Fitting an antibody to a mixed polar and nonpolar site on a Bacteroidota endonuclease

A protein surface that mixes oily side chains with charged ones poses a double problem. A binder gains by covering the nonpolar groups, but each polar group it buries loses water and needs a new partner. The site considered here, on an endonuclease from Bacteroidota, presents such a mixture across helices, strands and loops.

The target sequence, which may be a single domain of the enzyme, is: MKYYVYVLKSTMIEKHYVGFSTNVPRRLREHNAGKNRSTKPYRPYEILFIEAFDNKEGALSREKFLKSGQGREYIKKASWRNPPEADRLNTSPPMAGRI

The starting binder is an antibody Fv: VH: QVQLVQSGAEVKKPGASVKVSCKASGYTFTNNLIHWVRQAPGQGLEWMGRINLKGGNTKYAPRLQDRVTMTRDTSTSTVYMELSSLRSEDTAVYYCARLPPTESPTEDYWGQGTTVTVSS VL: DVVMTQSPLSLPVTLGQPASISCKSSNSLEFFGMLAFLNWFQQRPGQSPRRLIYEASRRDSGVPDRFSGSGSGTDFTLKISRVEAEDVGVYYCMQNFQSVYTFGQGTRLEIK

Co-folded model of the target and the binder:
């Protein structure tokens, strides 16, 4: 089972949403249908990028990073030049999950 | 009901600019994206860009970004597409459209099209 | 830019018979086989375009059951199970991956 960390970009204002799911298409539809309180006012959203993980711990660690100040700066750089193509990142097993 | 009504046909000389309006009525506030798509005579569809009617944020096709500007007037629910430095290749029907990529349950809606003719 | 290539470009079909249109993208439109950023549009003669299919296989509201979309990765197909006279027009695939949209060249469907 793959776990995904996804970053959405508002089409209304300069705002991002970082989330975690096993089903990103469903979550995007829920966000744009108004089912998430924090994204509802700034709909519609588009996928900026997605990262895949082999285990939940790696995904949660990455989500925490992307929600941090350093993660926010990382996301800004991706948005600054061009919206990134939906990203098929190389997703080697997370380091934390390798014992 | 959602409708998109566009301004009338335009005839322009090369080097001029054209500004096409698109008025949204029956507007739903849950999907504010208005796209512009053009179609040269006998040709396929070309995406030009989009604007969020509420927020004003834009995204343009890379080929056109130096010549296209999209703006909106929220008080009249109208978006505008301006194309500058016109060339004969810009002769086309210009459509505005509401194209939500993943938003359910909304349908797409298209304006009637605006013919822009660029001739010397 | 993602290039969208349709085939055939011209499709004469006998009324009541099936039709199939292929669309290929230069880049994958999916993330790990999960999400497809592929849409199908119909443009009837003299009319504005209309979306038929989004997310590769999901019919838009009011689209007849005879239209179906399928495919994954870079290869997508629109099928019409029984062509009707009202289906005459041009069909476009369109990718909406990464907020910069591109259309295929179009496939002109005609009754022969």
């Amino acid at each position: 089972m793959k776990y995904y960390v996804y970053v959405l970009k508002s089409t209304m204002i300069e705002k991002h949403y970082v989330g975690f799911s096993t089903n990103v298409p469903r979550r995007l539809r829920e966000h744009n249908a108004g089912k998430n309180r924090s994204t509802k006012p700034y709909r519609p959203y588009e996928i900026l990028f997605i990262e895949a993980f082999d285990n939940k711990e790696g995904a949660l660690s990455r989500e925490k990073f992307l929600k941090s100040g350093q993660g926010r700066e990382y996301i800004k750089k991706a948005s600054w030049r061009n919206p990134p193509e939906a990203d098929r990142l190389n997703t080697s097993p997370p380091m934390a999950g390798r014992i | 009901q959602v409708q998109l009504v566009q301004s009338g046909a335009e005839v322009k000389k090369p080097g001029a600019s054209v500004k096409v309006s698109c008025k949204a009525s029956g507007y739903t506030f849950t999907n504010n994206l208005i796209h512009w798509v053009r179609q040269a005579p006998g040709q396929g569809l070309e995406w030009m860009g989009r604007i969020n009617l509420k927020g004003g944020n834009t995204k343009y096709a890379p080929r056109l970004q130096d010549r296209v500007t999209m703006t909106r007037d929220t008080s009249t629910s109208t978006v505008y597409m301006e194309l500058s430095s016109l060339r004969s290749e810009d002769t086309a029907v210009y459509y505005c459209a509401r194209l939500p990529p993943t938003e359910s349950p909304t349908e797409d809606y298209w304006g009637q099209g605006t013919t822009v003719t660029v001739s010397s | 830019d993602v290039v969208m290539t349709q085939s055939p470009l011209s499709l004469p079909v006998t009324l009541g018979q099936p039709a199939s249109i292929s669309c290929k993208s230069s880049n994958s439109l999916e993330f790990f086989g999960m999400l497809a950023f592929l849409n199908w549009f119909q443009q009837r003669p003299g009319q504005s375009p209309r979306r038929l299919i989004y997310e590769a296989s999901r019919r838009d509201s009011g689209v007849p059951d005879r239209f179906s979309g399928s495919g994954s990765g870079t290869d997508f197909t629109l099928k019409i199970s029984r062509v009707e006279a009202e289906d005459v027009g041009v069909y476009y695939c369109m990718q909406n991956f990464q907020s910069v949209y591109t259309f295929g060249q179009g496939t002109r469907l005609e009754i022969k």

Binder residues are marked HC for the heavy chain or LC for the light chain, and unmarked residues belong to the target. Numbering runs sequentially along each chain and follows no antibody scheme. All complexes are models, and the binding outcomes are predicted from them, not measured. Each mutant is built on and compared with the working design, the best up to that point.

The mutant combining HC N31D, HC N32S and LC N27H is predicted to preserve affinity. All three asparagines lie at the fringe of the interface. HC D31 makes a salt bridge to R43, while the other new side chains find no lasting partner. The binder also shifts, losing the hydrogen bond from LC S99 to E46 and bringing HC K59 near the similarly charged K9, which may offset the gain. The starting design is retained.

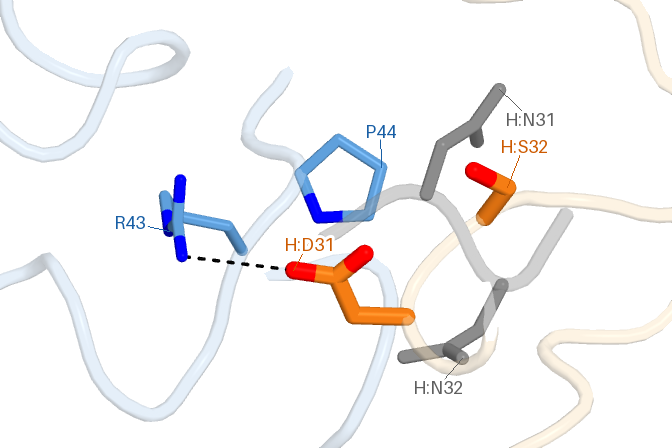
HC N31D and HC N32S are shown near R43 and P44, with old side chains gray, new ones orange and target residues blue. Dashes in these pictures mark polar contacts in a single prediction; some don't hold up in repeat predictions, and the text doesn't count them.

Once HC G55W and LC R58E are made, the modeled interaction is severely undermined. Glutamate should relieve the repulsion between LC R58 and R29, but tryptophan may be hard to fit where glycine grazes M12. The mutant cannot be placed reliably on the target, so the cause remains open.

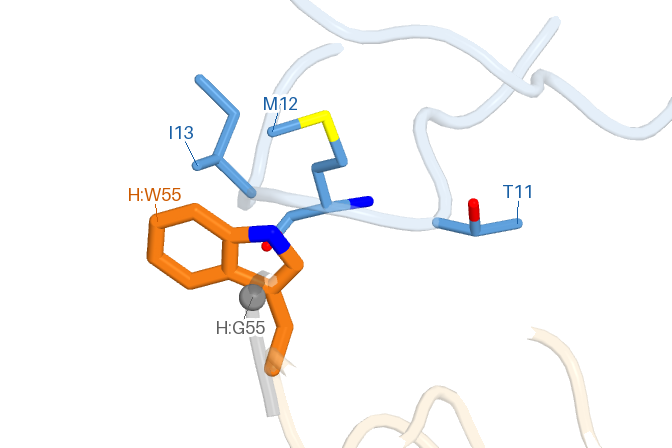
HC G55W is shown with T11, M12 and I13.

Predicted binding strength for the mutant with HC G55I, LC F37W and LC Q98R is far lower than for the working design. The original residues lie lightly against M12 and I47 and more closely against P84, respectively. Every replacement adds bulk, so crowding is plausible, but there is no dependable complex to confirm it.

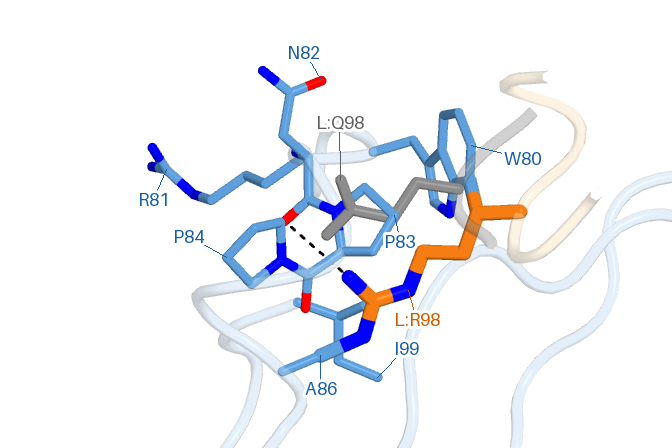
LC Q98R is shown beside the target stretch from W80 to P84.

Against the working design, the mutant with HC T102W, LC R58Y and LC F97L ties on computed affinity. Tryptophan rests on L28 as threonine does. Tyrosine removes a positive charge near R29, while leucine gives up the phenylalanine's contact with E85. These effects may cancel, and the replacements are not kept.

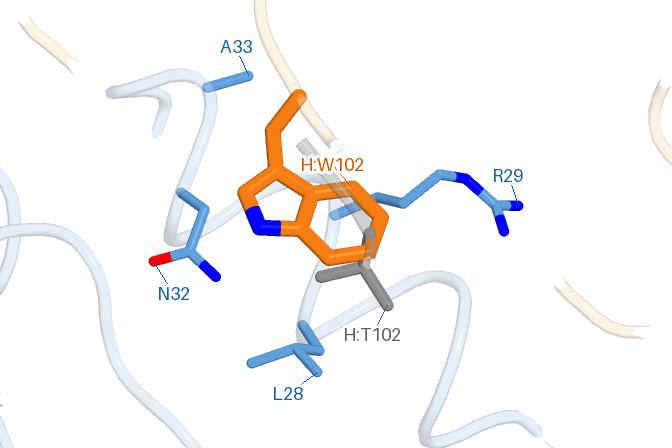
HC T102W is shown near L28, R29 and N32, with the old binder laid onto the new pose.

Together, HC G55I, LC F31L and LC F97Y are expected to leave affinity about as it is. Leucine keeps the contact with I50, and LC Y97 trades E85 for packing on R81 and backbone hydrogen bonds to W80 and R81. Meanwhile, HC L33 leaves P44 and HC N52 loses part of its contact with T11. HC I55 only brushes M12, I13 and E14, so isoleucine is tolerable there in this company. The working design is unchanged.

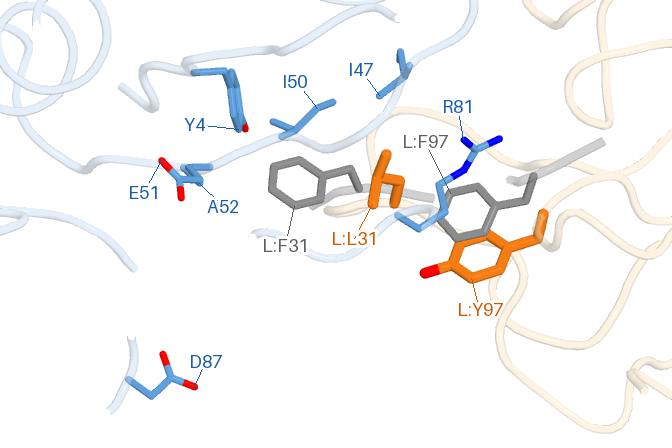
LC F31L and LC F97Y are shown with Y4, I50 and R81.

HC N52R leaves the binder's predicted hold on the target looser. The asparagine nestles against T11 and M12 and hydrogen bonds to both the side chain and the backbone of T11. Arginine is probably too long to reproduce this close arrangement, although the mutant's placement is uncertain.

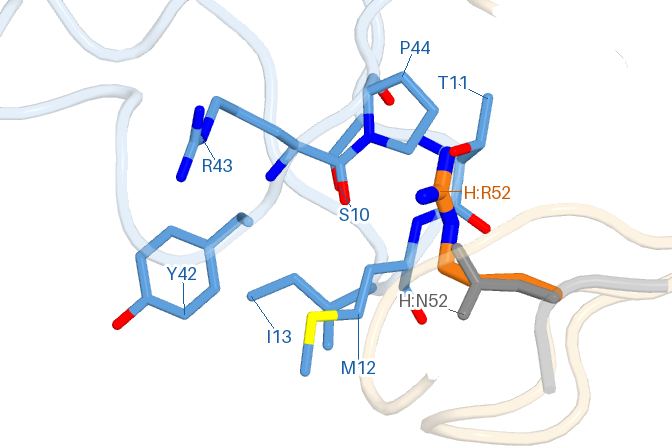
HC N52R is laid onto the earlier design's pose, near T11, M12 and P44.

The mutant with LC M34L and LC R58K is predicted to enhance affinity, and it becomes the working design. Leucine retains methionine's contact with Y4 but not with P25, and lysine remains a positive charge near R29. As the binder shifts, HC N57 gains a hydrogen bond to E14 and LC F31 reaches R81. However, the salt bridge from LC E55 to R29 and the bond from LC S99 to E46 disappear, and HC K59 approaches K9. This mixed exchange does not clearly explain the gain or assign it to either replacement.

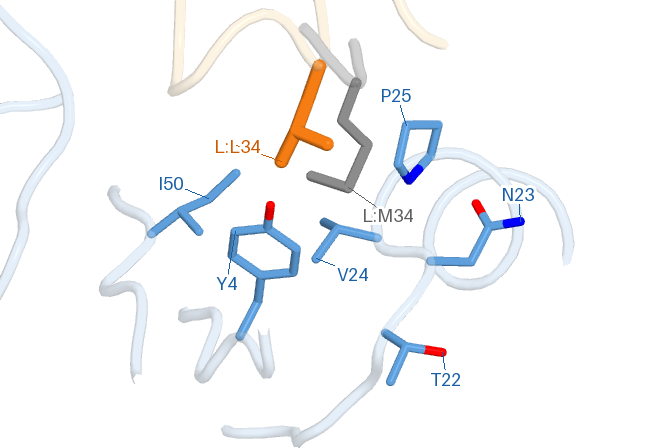
LC M34L is shown with Y4, V24 and P25.

With HC N57H, LC N96D and LC Q98V in place, the computed interaction is greatly weakened. Histidine lies against T11 and M12 but lacks the bond to E14. Aspartate loses the backbone hydrogen bond that LC N96 makes with R81, and valine merely skims I47, whereas glutamine skims W80 and R81. LC F31 also leaves F49 and R81. These losses apparently outweigh the restored polar links to R29 and E46.

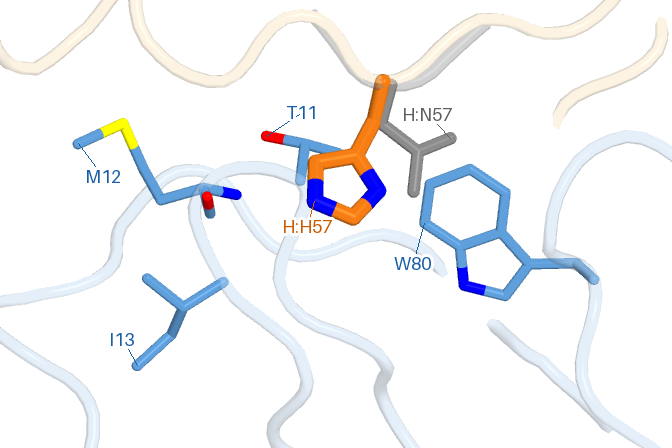
HC N57H is shown near T11, M12 and I13, with the old binder laid onto the new pose.

Modeled binding for the mutant with HC N32L and HC L33K is much weaker than for the working design. HC N32 has no stable partner on the target, whereas HC L33 covers T11 and P44. Burying a lysine charge there is a likely cost, but the replacements are not separated and no trustworthy pose emerges.

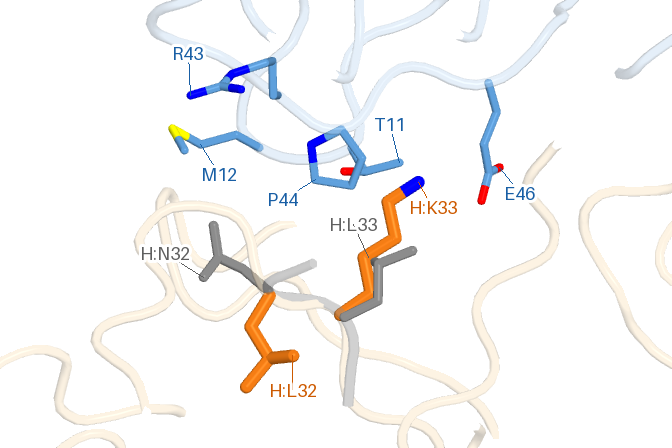
HC L33K and HC N32L are laid onto the earlier design's pose, near T11, R43 and P44.

The mutant with HC K54W and LC F97E loses heavily to the working design on predicted affinity. HC K54 lies against M12, and LC F97 rests on R81 while making backbone hydrogen bonds to W80 and R81. Glutamate could in principle pair with arginine, but it sacrifices a broad ring, and tryptophan is less adaptable than lysine. With the mutant's position unresolved, both explanations are conjecture.

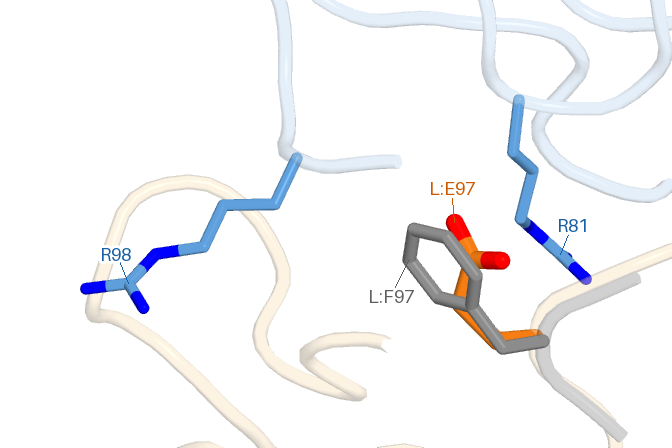
LC F97E is laid onto the earlier design's pose, near R81 and R98.

On its own, HC E103N is expected to weaken affinity for the target. Asparagine keeps glutamate's contact with L28 and adds a hydrogen bond to the backbone of P25. Yet the binder moves, parting HC N57 from E14 and LC F31 from R81. A local gain seems to be paid for elsewhere.

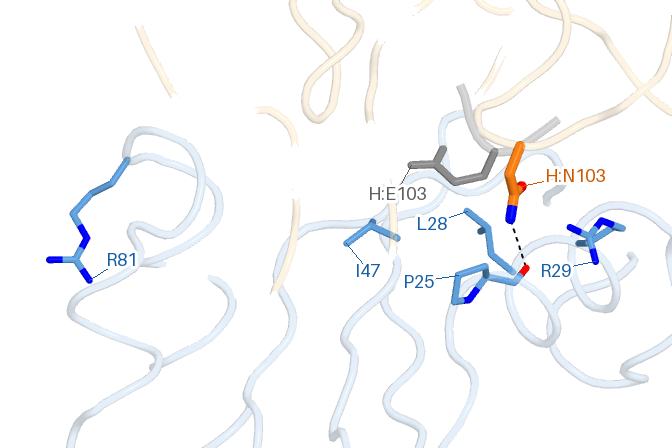
HC E103N is shown with P25, L28 and R29.

HC N32G, LC N27D and LC F37Y leave the modeled hold on the target far looser. Of the original residues, only LC F37 makes steady contact, against R81. An added hydroxyl may fit poorly there, or glycine may slacken its loop, but the model is too uncertain to decide.

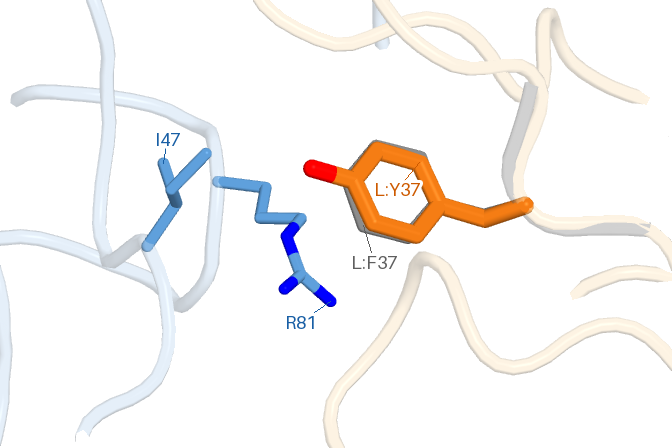
LC F37Y is laid onto the earlier design's pose, near I47 and R81.

Mutant LC S28W is predicted to lower affinity. The serine makes no regular contact, while tryptophan reaches N90. The accompanying shift again separates HC N57 from E14 and LC F31 from R81, and the new contact presumably fails to compensate.

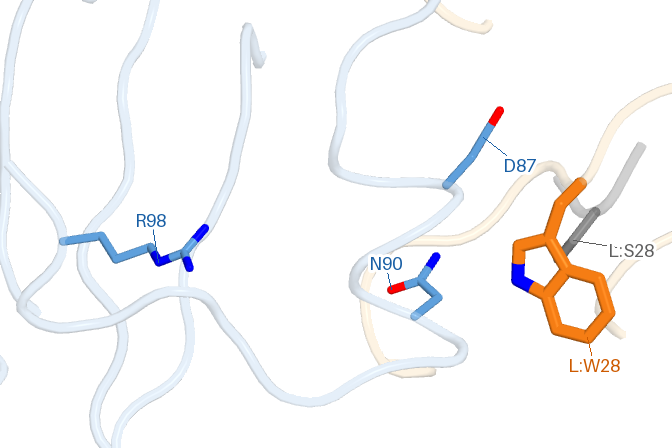
LC S28W is shown with D87, N90 and R98.

Once HC N52V and HC K59Q are made, the computed interaction is undermined. Glutamine removes the positive charge near K9, and valine still touches T11 and M12, but both hydrogen bonds to T11 vanish. The salt bridge from HC R50 to E46 and some LC contacts with R81 go too. Taken with HC N52R, this suggests that the asparagine's hydrogen bonding matters.

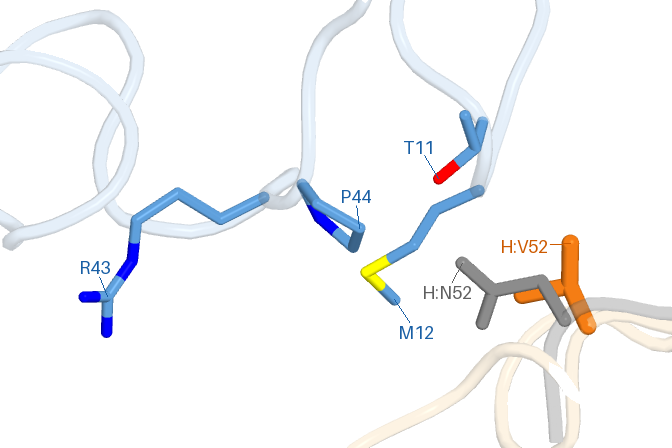
HC N52V is shown with T11, M12 and P44.

Predicted binding strength for the HC N57I mutant is about level with the working design. Isoleucine exchanges the hydrogen bond to E14 for nonpolar contact with M12 and I13, while LC N96 loses its backbone bond with R81. The trade appears even, and the working design stands.

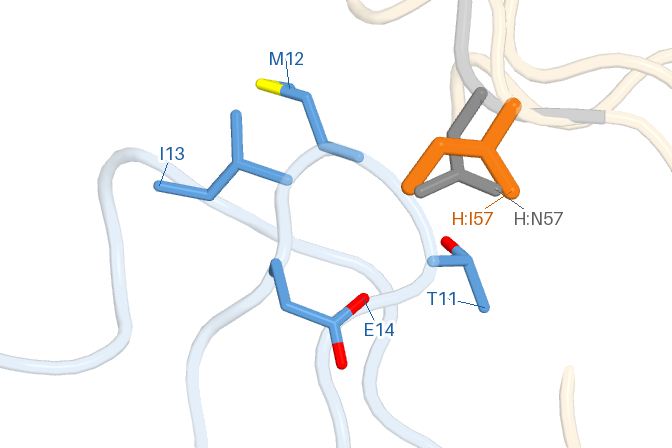
HC N57I is shown beside the target residues T11 to E14.

Against the working design, the mutant with HC N57I, HC T102Q and HC E103N wins on predicted affinity, and all three replacements are carried forward. Isoleucine lies along M12, I13 and E14. Unlike the disengaged threonine, HC Q102 rests on E46 and hydrogen bonds to the backbone of I47. HC N103 bonds to the backbone of P25, and LC E55 regains R29, although several LC contacts with R81 lapse. Since HC N57I alone is neutral and HC E103N alone is unfavorable, the glutamine probably tips the balance, by itself or in cooperation with them.

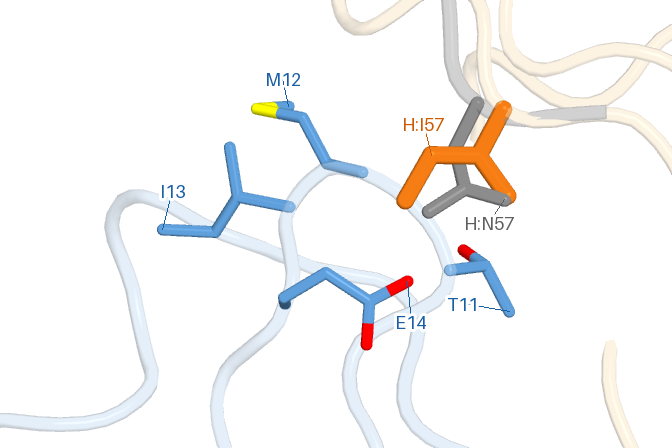
HC N57I is shown in this mutant with M12, I13 and E14.

The combination of HC I57G, HC N103Y and LC Y101F is expected to weaken affinity. Glycine surrenders the packing along M12, I13 and E14. Tyrosine touches P25 and L28 without asparagine's backbone bond, and phenylalanine lacks the hydroxyl that lets LC Y101 bond to E46. HC N52 also loses its bond to the T11 backbone. Any of these losses could contribute.

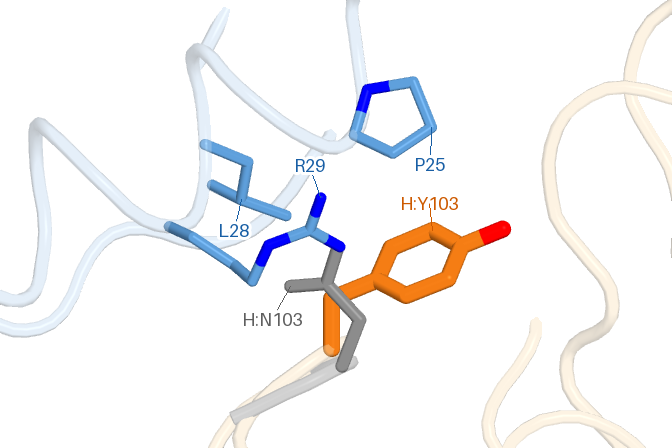
HC N103Y is shown with P25, L28 and R29.

Made in the present working design, LC S28W leaves the predicted hold tighter, and it is kept. Neither serine nor tryptophan steadily touches the target here, so the effect seems indirect. The binder shifts, LC L35 gains L28, HC N103 moves its packing from L28 to R29, and LC E55 loses its salt bridge. The same replacement is unfavorable in the earlier background, showing that an outcome can depend on the rest of the sequence.

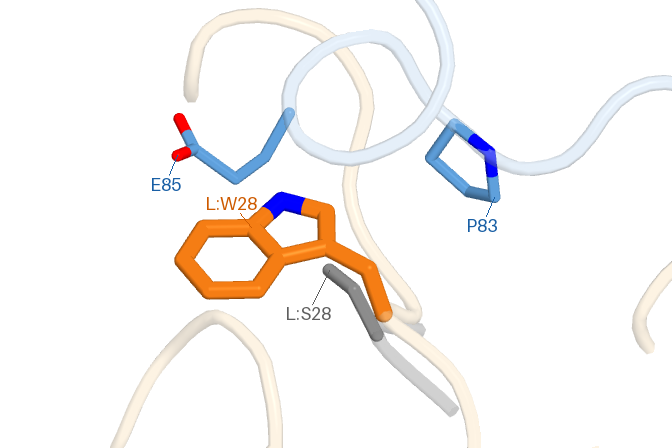
LC S28W is shown with P83 and E85, with the old binder laid onto the new pose.

The best design of the series carries HC N57I, HC T102Q, HC E103N, LC S28W, LC M34L and LC R58K. Its interface is modeled with confidence, and it is predicted to bind far better than the start.

Its sequence is: VH: QVQLVQSGAEVKKPGASVKVSCKASGYTFTNNLIHWVRQAPGQGLEWMGRINLKGGITKYAPRLQDRVTMTRDTSTSTVYMELSSLRSEDTAVYYCARLPPQNSPTEDYWGQGTTVTVSS VL: DVVMTQSPLSLPVTLGQPASISCKSSNWLEFFGLLAFLNWFQQRPGQSPRRLIYEASKRDSGVPDRFSGSGSGTDFTLKISRVEAEDVGVYYCMQNFQSVYTFGQGTRLEIK

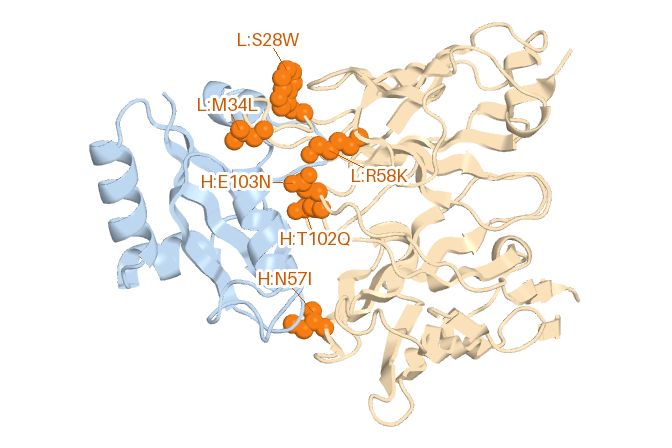
The whole final complex is shown with the target pale blue, the binder pale orange and the side chains that differ from the start as orange spheres.

For this target, the predictions favor nonpolar cover supported by well-placed hydrogen bonds. Aromatic and aliphatic side chains at LC F31, LC F32, LC L34, LC L35 and LC F37 cover the patch around Y4, P25, L28, I47 and I50, while LC F97 rests on P83. HC L33, HC K54 and HC I57 pack along T11 to I13, with HC L33 also meeting P44. Neutral amides suit the exposed backbone: HC N52 at T11 and, in combination, HC Q102 at I47 and HC N103 at P25. The charge on E46 is met by HC R50 and the hydroxyl of LC Y101.

The predictions argue against giving up the small amide of HC N52. They also suggest caution with a charge at HC 33, tryptophan at HC 54 or HC 55, and new acidic residues in the LC loops, although these appear only alongside other replacements. Neither adding a contact nor removing a like charge assures a predicted gain, so each replacement is best judged by its effect on the whole interface.